# Designing a minibinder against Cas2

The target is the CRISPR-associated endoribonuclease Cas2 from Ectothiorhodospiraceae.

Target sequence: MGERAIDHLVCYDIRKPARLRRVHRLMKEWGVPLQYSVFYCRLVPSARHQLAEALRREIDERVDDVRIYALQPQGEGTYQGPAPLPPGLVLPGLSLRPQFPEAD

Starting binder sequence: NLDPSKVKVEVLLDEDDPNVAGARVYRWDDDDERWVLVASVRYEADEDYEIYFVLGLLVRDDDGELYALVIFNPKKKGSDDYENYRPDTVLLEL

Here is the predicted structure of the unmutated complex.
């Protein structure tokens, strides 16, 4: 019985341009960019640990910020914009035709 | 420990001002059986920018706390190069 994969978002704010470029290059090996500093990654727990350690080695924890979030598909998130998400990317919990309460 | 199925994230692009966007977060109120607005944000980029897309998702941090993560992706008007944008992410407490 293997580990279960969980979808994650990795978000970062790196102060130094050289570190930012190295972190971005690293993240391209692990996931799909939604934007320059936000990546979608499908990770089993052991891979998540390895990614966190790899990021820790690249950043300066005193000034850089890195957050790894687990996606929660049971809720309803939304997307609005003219460009579609990258081809082949499926984000759990994303509604294309959401229904929300009427505005008061 | 909130149930994610009882939370919705609505993202909005402003109809008149392309540099303005926002998000609203609703929770289901079991007692009143309705969706209640619990958080919102308004985002305004510089006038030379337009909001290319807005994405809202439910996420948990390492401590298991539930948040609405909203990603605003401003793009300088006329540019096709996402690497020159200054993306902004907002974490909304529920």
């Amino acid at each position: 019985m293997g580990e279960r994969a969980i979808d994650h978002l990795v978000c970062y704010d790196i102060r130094k341009p050289a570190r930012l470029r190295r972190v971005h290059r690293l993240m391209k090996e692990w996931g799909v960019p939604l934007q320059y500093s936000v990546f979608y990654c499908r990770l089993v727990p052991s891979a998540r640990h390895q990614l966190a350690e790899a990021l820790r080695r690249e950043i300066d924890e005193r000034v850089d910020d890195v957050r790894i979030y687990a996606l929660q598909p049971q809720g309803e998130g939304t997307y609005q914009g003219p460009a579609p998400l990258p081809p082949g990317l499926v984000l759990p919990g994303l509604s294309l035709r959401p229904q929300f309460p009427e505005a008061d | 420990n909130l149930d994610p199925s009882k939370v919705k994230v609505e993202v909005l692009l402003d109809e008149d001002d392309p540099n303005v966007a926002g998000a609203r977060v609703y929770r289901w109120d079991d007692d009143d059986e309705r969706w209640v607005l619990v958080a919102s944000v308004r985002y305004e980029a510089d006038e030379d920018y337009e909001i290319y897309f807005v994405l809202g998702l439910l996420v948990r941090d390492d401590d298991g706390e539930l948040y609405a993560l909203v990603i605003f992706n401003p793009k300088k008007k006329g540019s096709d190069d996402y690497e020159n944008y200054r993306p902004d992410t907002v974490l909304l407490e529920l």

All structures and binding changes described here are computational predictions, not experimental observations.

## 1. V54H and P87Y

The predicted effect of V54H and P87Y on binding is negative. Binder H54 keeps valine's backbone hydrogen bond to target Q80 and adds packing there, but loop residue Y87 only grazes target Q35, on which proline rested. The binder shifts, and its K8 loses a salt bridge to target E76. Either substitution could be responsible, and the starting design remains the running best.

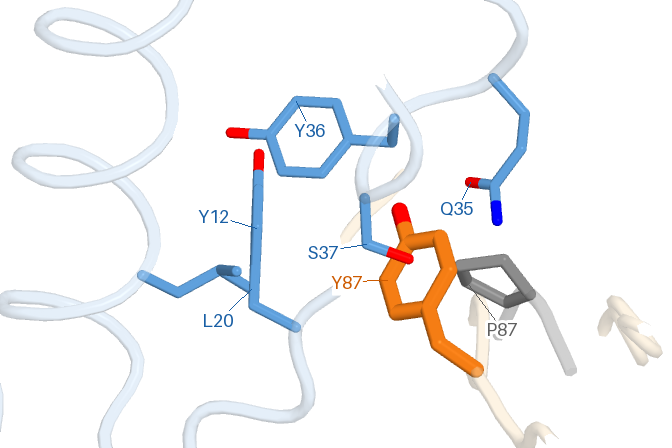
P87Y near target Y12, Q35 and Y36, with the old side chain gray, the new one orange and target residues blue. The close-ups each come from a single predicted structure, whose polar contacts are dashed; some don't hold up in repeat predictions, and the text doesn't count them.

## 2. Y26W

Once Y26W is made, the modelled interaction with the target is about as strong as in the running best. On the binder's second strand, the larger ring keeps target P101 and trades F100 for A103, apparently an even exchange. The substitution is not kept.

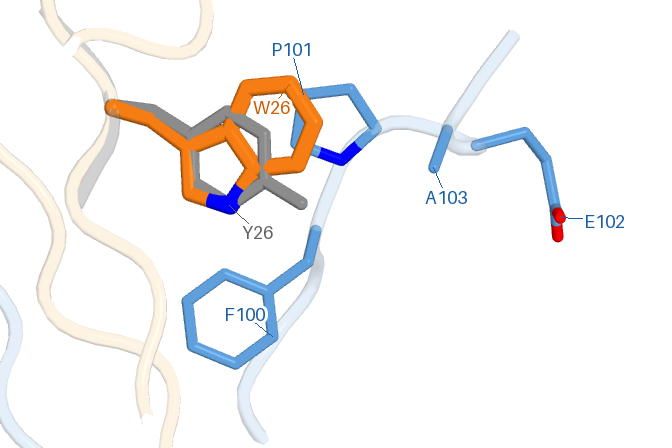
Y26W beside target F100, P101 and A103.

## 3. L55R and V59L

With L55R and V59L, predicted binding comes out far weaker than for the running best. Both sit on the binder's fourth strand, where L55 lay against target Y79, L91 and L94, and V59 against target Y69. The candidate cannot be placed reliably on the target. A charge in a hydrophobic patch is a plausible cause, though this pair cannot separate the substitutions.

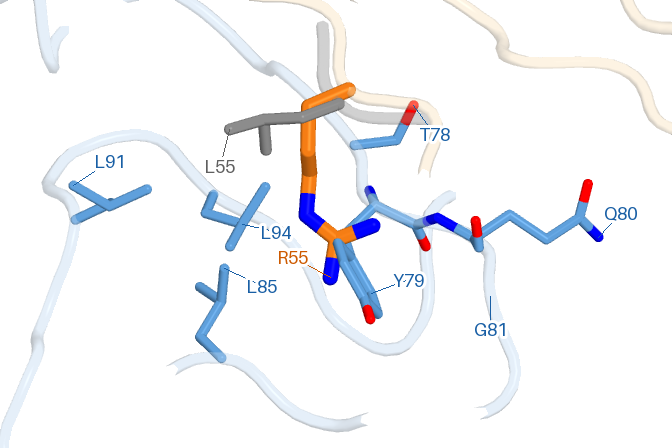
L55R laid onto the earlier design's pose, near target Y79, L91 and L94.

## 4. S5T

With S5T in place, computed binding is about the same as for the running best. Either side chain at this binder loop position touches target Q74, so the extra methyl group seems to add little. Serine stays.

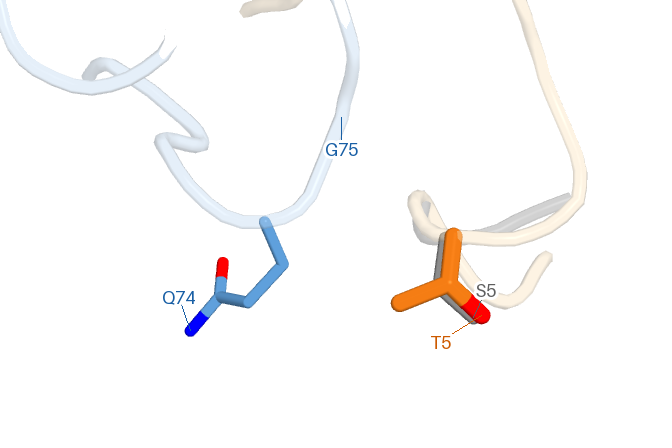
S5T beside target Q74 and G75.

## 5. L55K

L55K is predicted to destabilize the complex greatly. Again no dependable bound arrangement emerges, this time from one substitution. Lysine, like arginine, probably fails because target Y79, L91 and L94 offer a charge little compensation for leaving water.

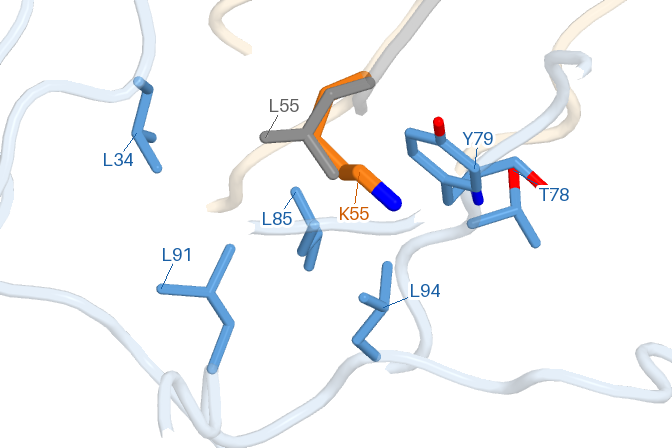
L55K laid onto the earlier design's pose, near target Y79, L85, L91 and L94.

## 6. L13F

The expected effect of L13F on binding is positive. On the binder's first strand, phenylalanine still lies against target Q80 but gives up leucine's backbone hydrogen bond. The binder repositions: its F53 reaches target P84 and its L57 reaches target L9, while its K8 loses the salt bridge to target E76. The added nonpolar packing may outweigh the polar losses. This candidate becomes the running best.

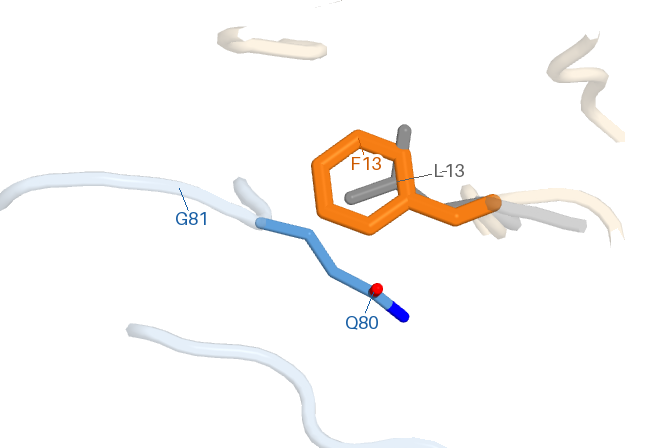
L13F near target Q80 and G81, with the old binder laid onto the new pose.

## 7. F13R and V54A

Once F13R and V54A are made, the predicted interaction is severely undermined. Binder R13 exchanges packing on target Q80 for a backbone hydrogen bond, while A54 keeps valine's backbone pairing. The recently gained contacts with target P84 and L9 disappear. The salt bridge from binder K8 returns but apparently cannot compensate.

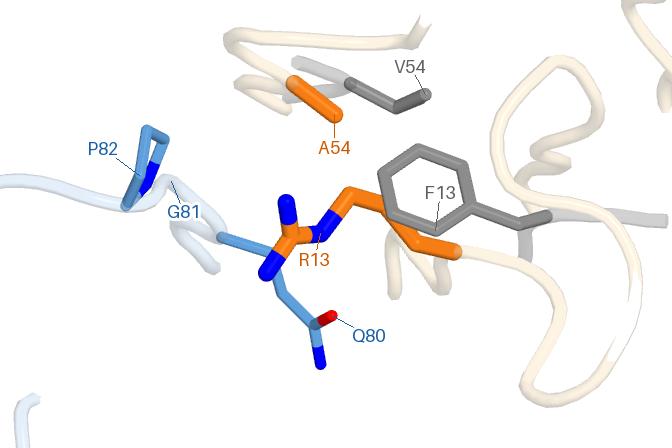
F13R and V54A near target Q80, G81 and P82.

## 8. L12S and Y52T

With L12S and Y52T, modelled binding comes out much weaker than for the running best. Binder Y52 rested on target P82, which the shorter threonine hardly reaches. Binder position 12 only brushes target Q80 before and after. Losing the ring against proline may explain the result, but L12S could also matter.

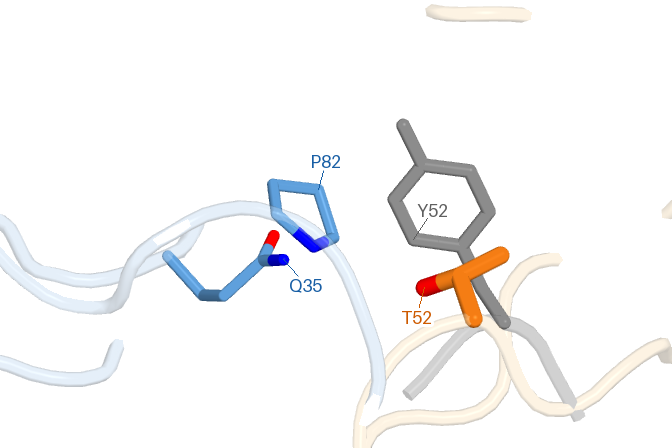
Y52T near target Q35 and P82.

## 9. V11Y and L91V

With V11Y and L91V in place, predicted binding is weaker than for the running best. Binder Y11 contacts target T78 and Y79 but lacks valine's backbone hydrogen bonds to target Q80 and Q99. On the binder's sixth strand, the shorter V91 nearly loses touch with target Y69. Binder F53 also leaves target Y79, so several losses may contribute.

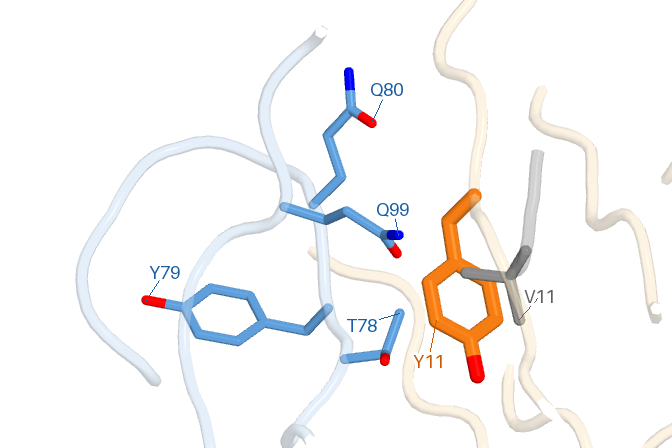
V11Y among target T78, Y79, Q80 and Q99.

## 10. F13Q and F53M

Together, F13Q and F53M leave the computed stability of the complex essentially unchanged. Binder Q13 replaces packing on target Q80 with hydrogen bonds to T78 and Q99. Binder M53 keeps target Y79 and P84, exchanging Q35 and G81 for L85. Both substitutions may be tolerated, or their effects may cancel. Neither is carried forward.

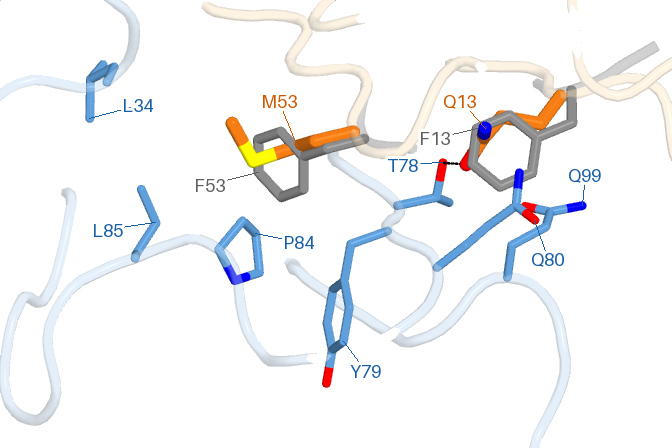
F53M and F13Q near target T78, Y79, P84, L85 and Q99, with the old binder laid onto the new pose.

## 11. F53G

The predicted effect of F53G on binding is strongly negative. From the binder's fourth strand, phenylalanine spanned target Q35, Y79, G81 and P84; with glycine, no convincing complex forms in the model. Removing the side chain presumably empties this site and may also loosen the strand.

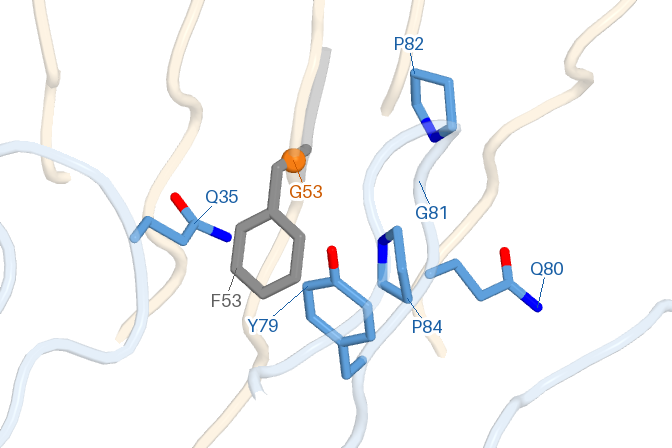
F53G near target Q35, Y79, G81 and P84.

## 12. N73T and Y85P

Once N73T and Y85P are made, the modelled interaction is strengthened. On the binder's fifth strand, T73 loses asparagine's hydrogen bond to the backbone of target Y36 and only skims Q35. In a binder loop, P85 gives up tyrosine's packing on target Y36.

These local losses do not explain the gain. The benefit may be indirect, since binder Y52 now touches target Q80 and G81 and hydrogen bonds to the backbone of P82. Both substitutions join L13F in the running best.

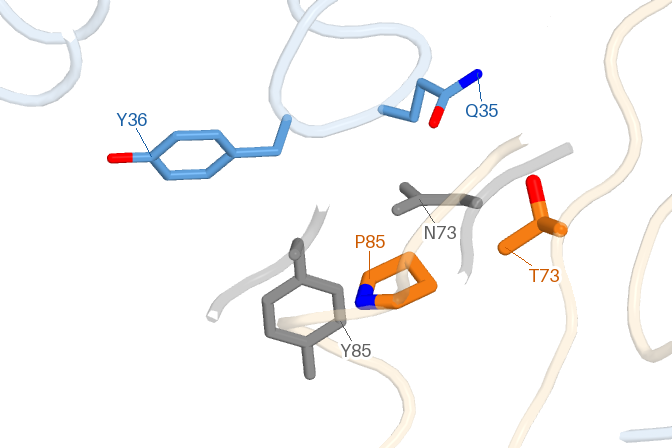
N73T and Y85P near target Q35 and Y36.

## 13. I51H and F53H

With I51H and F53H, computed binding comes out weaker than for the running best. The binder shifts, and its position 51 loses a backbone hydrogen bond to target Q80. Binder H53 keeps target Y79 and forms hydrogen bonds to Q35 and P82, but abandons P84, L85 and L96. Polar contacts may be a poor replacement for that hydrophobic packing, although neither substitution is isolated.

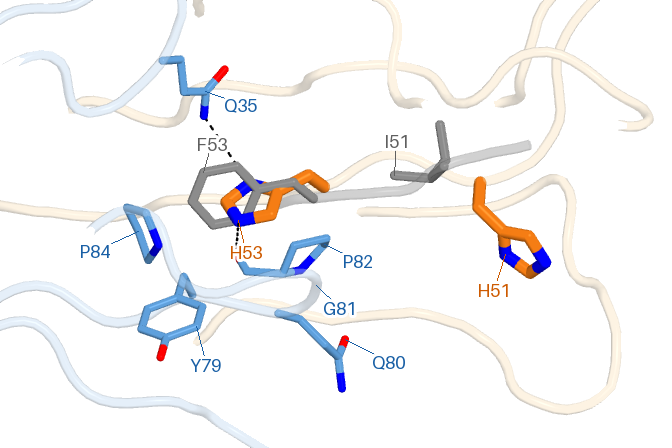
F53H and I51H near target Q35, Y79, Q80 and P82, with the old binder laid onto the new pose.

## 14. F13R

With F13R in place, expected binding is far weaker than for the running best. The binder's ring covered target T78, Y79, Q80 and Q99. Arginine keeps most of these and hydrogen bonds to T78, but loses Y79, while binder I51 loses its backbone bond to target Q80. Because uncharged glutamine appeared tolerable alongside F53M, the charge is a likelier problem than polarity alone.

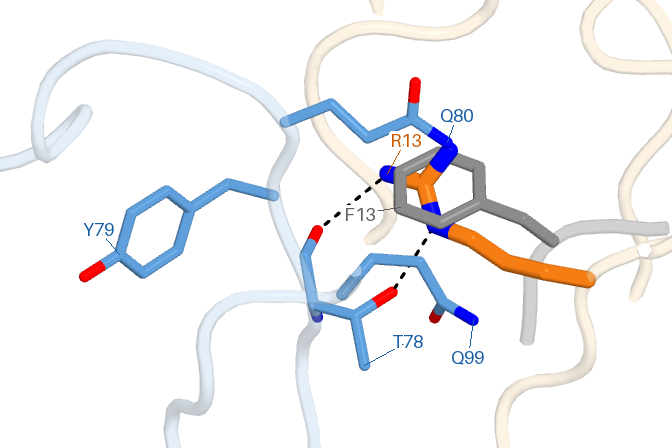
F13R among target T78, Y79, Q80 and Q99.

## 15. L57F

L57F is predicted to destabilize the complex. On the binder's fourth strand, the ring retains target L9 and L71 and adds L34, L91 and L94. However, binder F53 loses target L85 and L96, and binder Y52 loses target G81. Extra bulk here seems to disturb the fit farther along the strand.

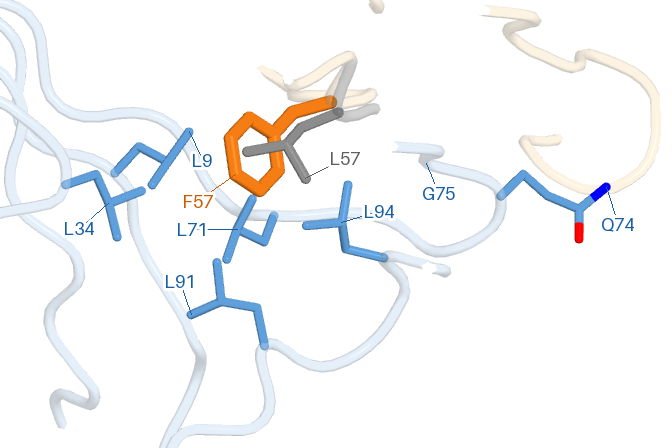
L57F among target L9, L34, L71, L91 and L94.

## 16. V9K and G56R

The computed effect of V9K and G56R on binding is sharply negative. Binder V9 scarcely met the target, and G56 paired with target E76 through its backbone. That bond survives, and both new side chains form salt bridges with E76. Yet binder V11 loses packing on target E76 and G77, and binder P4 leaves target Q72. The long side chains may crowd this edge.

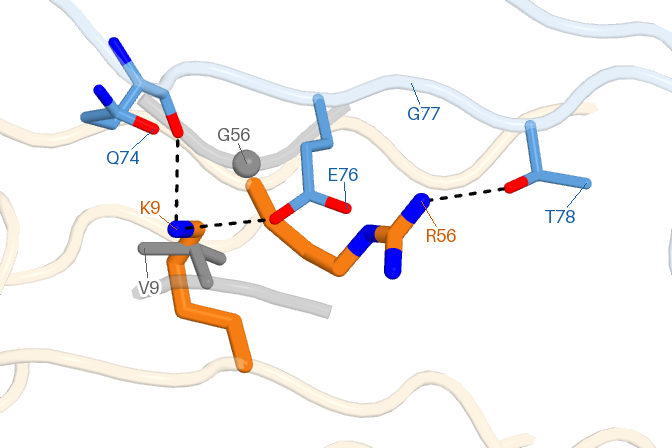
G56R and V9K near target Q74, E76 and T78.

## 17. V54I

Once V54I is made, the predicted interaction is undermined. This binder residue's backbone partner switches from target T78 to Q80, and binder I51 loses its own bond to Q80. Binder Y52 and P87 lose target G81 and Q35, respectively. Even one added carbon appears able to upset the strand pairing.

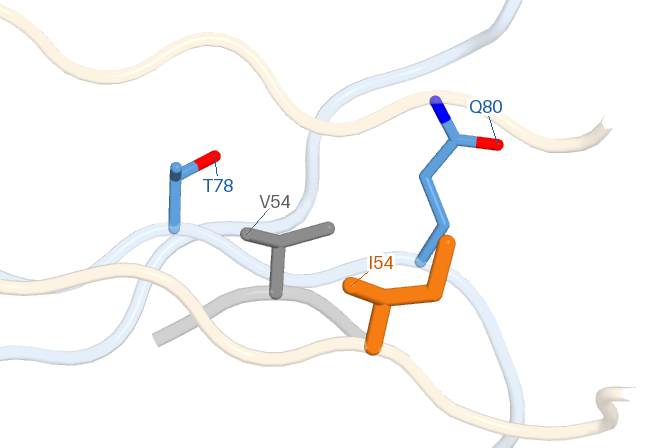
V54I beside target T78 and Q80.

## 18. L57M

With L57M, modelled binding comes out weaker than for the running best. Methionine keeps target L71 but trades L9 for L94. The binder moves, and its F13 loses target T78 and Y79. Since phenylalanine also fares worse here, leucine's shape probably matters as well as its hydrophobicity.

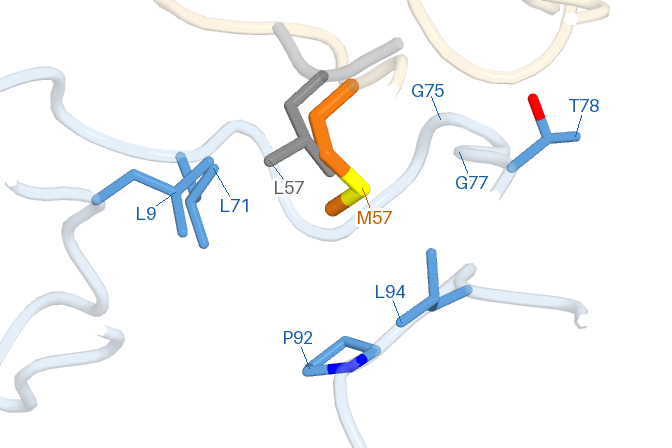
L57M near target L9, L71 and L94.

## What this target wants from a binder

The best design overall is candidate 12, which carries L13F, N73T and Y85P and is predicted to bind far better than the starting design.

Final sequence: NLDPSKVKVEVLFDEDDPNVAGARVYRWDDDDERWVLVASVRYEADEDYEIYFVLGLLVRDDDGELYALVIFTPKKKGSDDYENPRPDTVLLEL

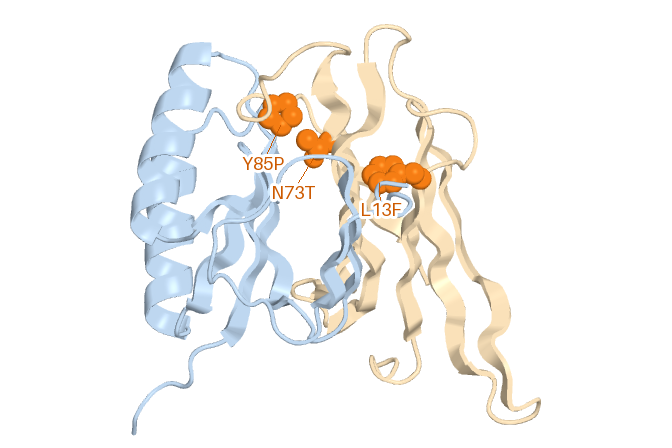
The whole final complex, with the target pale blue, the binder pale orange and the side chains from L13F, N73T and Y85P as orange spheres.

The predictions favor a binder strand, from Y52 to R60, whose backbone pairs with the target between A70 and Q80. Its hydrophobic side chains meet matching surfaces: Y52 on target P82 and P84, F53 on target Y79, P84, L85 and L96, L55 on target L94, and L57 on target L9 and L71. Binder V59 and L91 cover target Y69. Nearby, binder R60 hydrogen bonds to target Q72, and binder D62 forms a salt bridge with target R48, though neither was varied.

On the binder, the predictions favor aromatic rings at 13 and 52, a large nonpolar side chain at 53, valine at 54, leucines at 55 and 57, and T73 with P85 as a pair. They disfavor positive charge at 13 or 55, or at 9 and 56 together, as well as glycine at 53 and extra bulk at 54 or 57. Added hydrogen bonds or salt bridges bring no predicted gain in candidates that sacrifice the existing packing.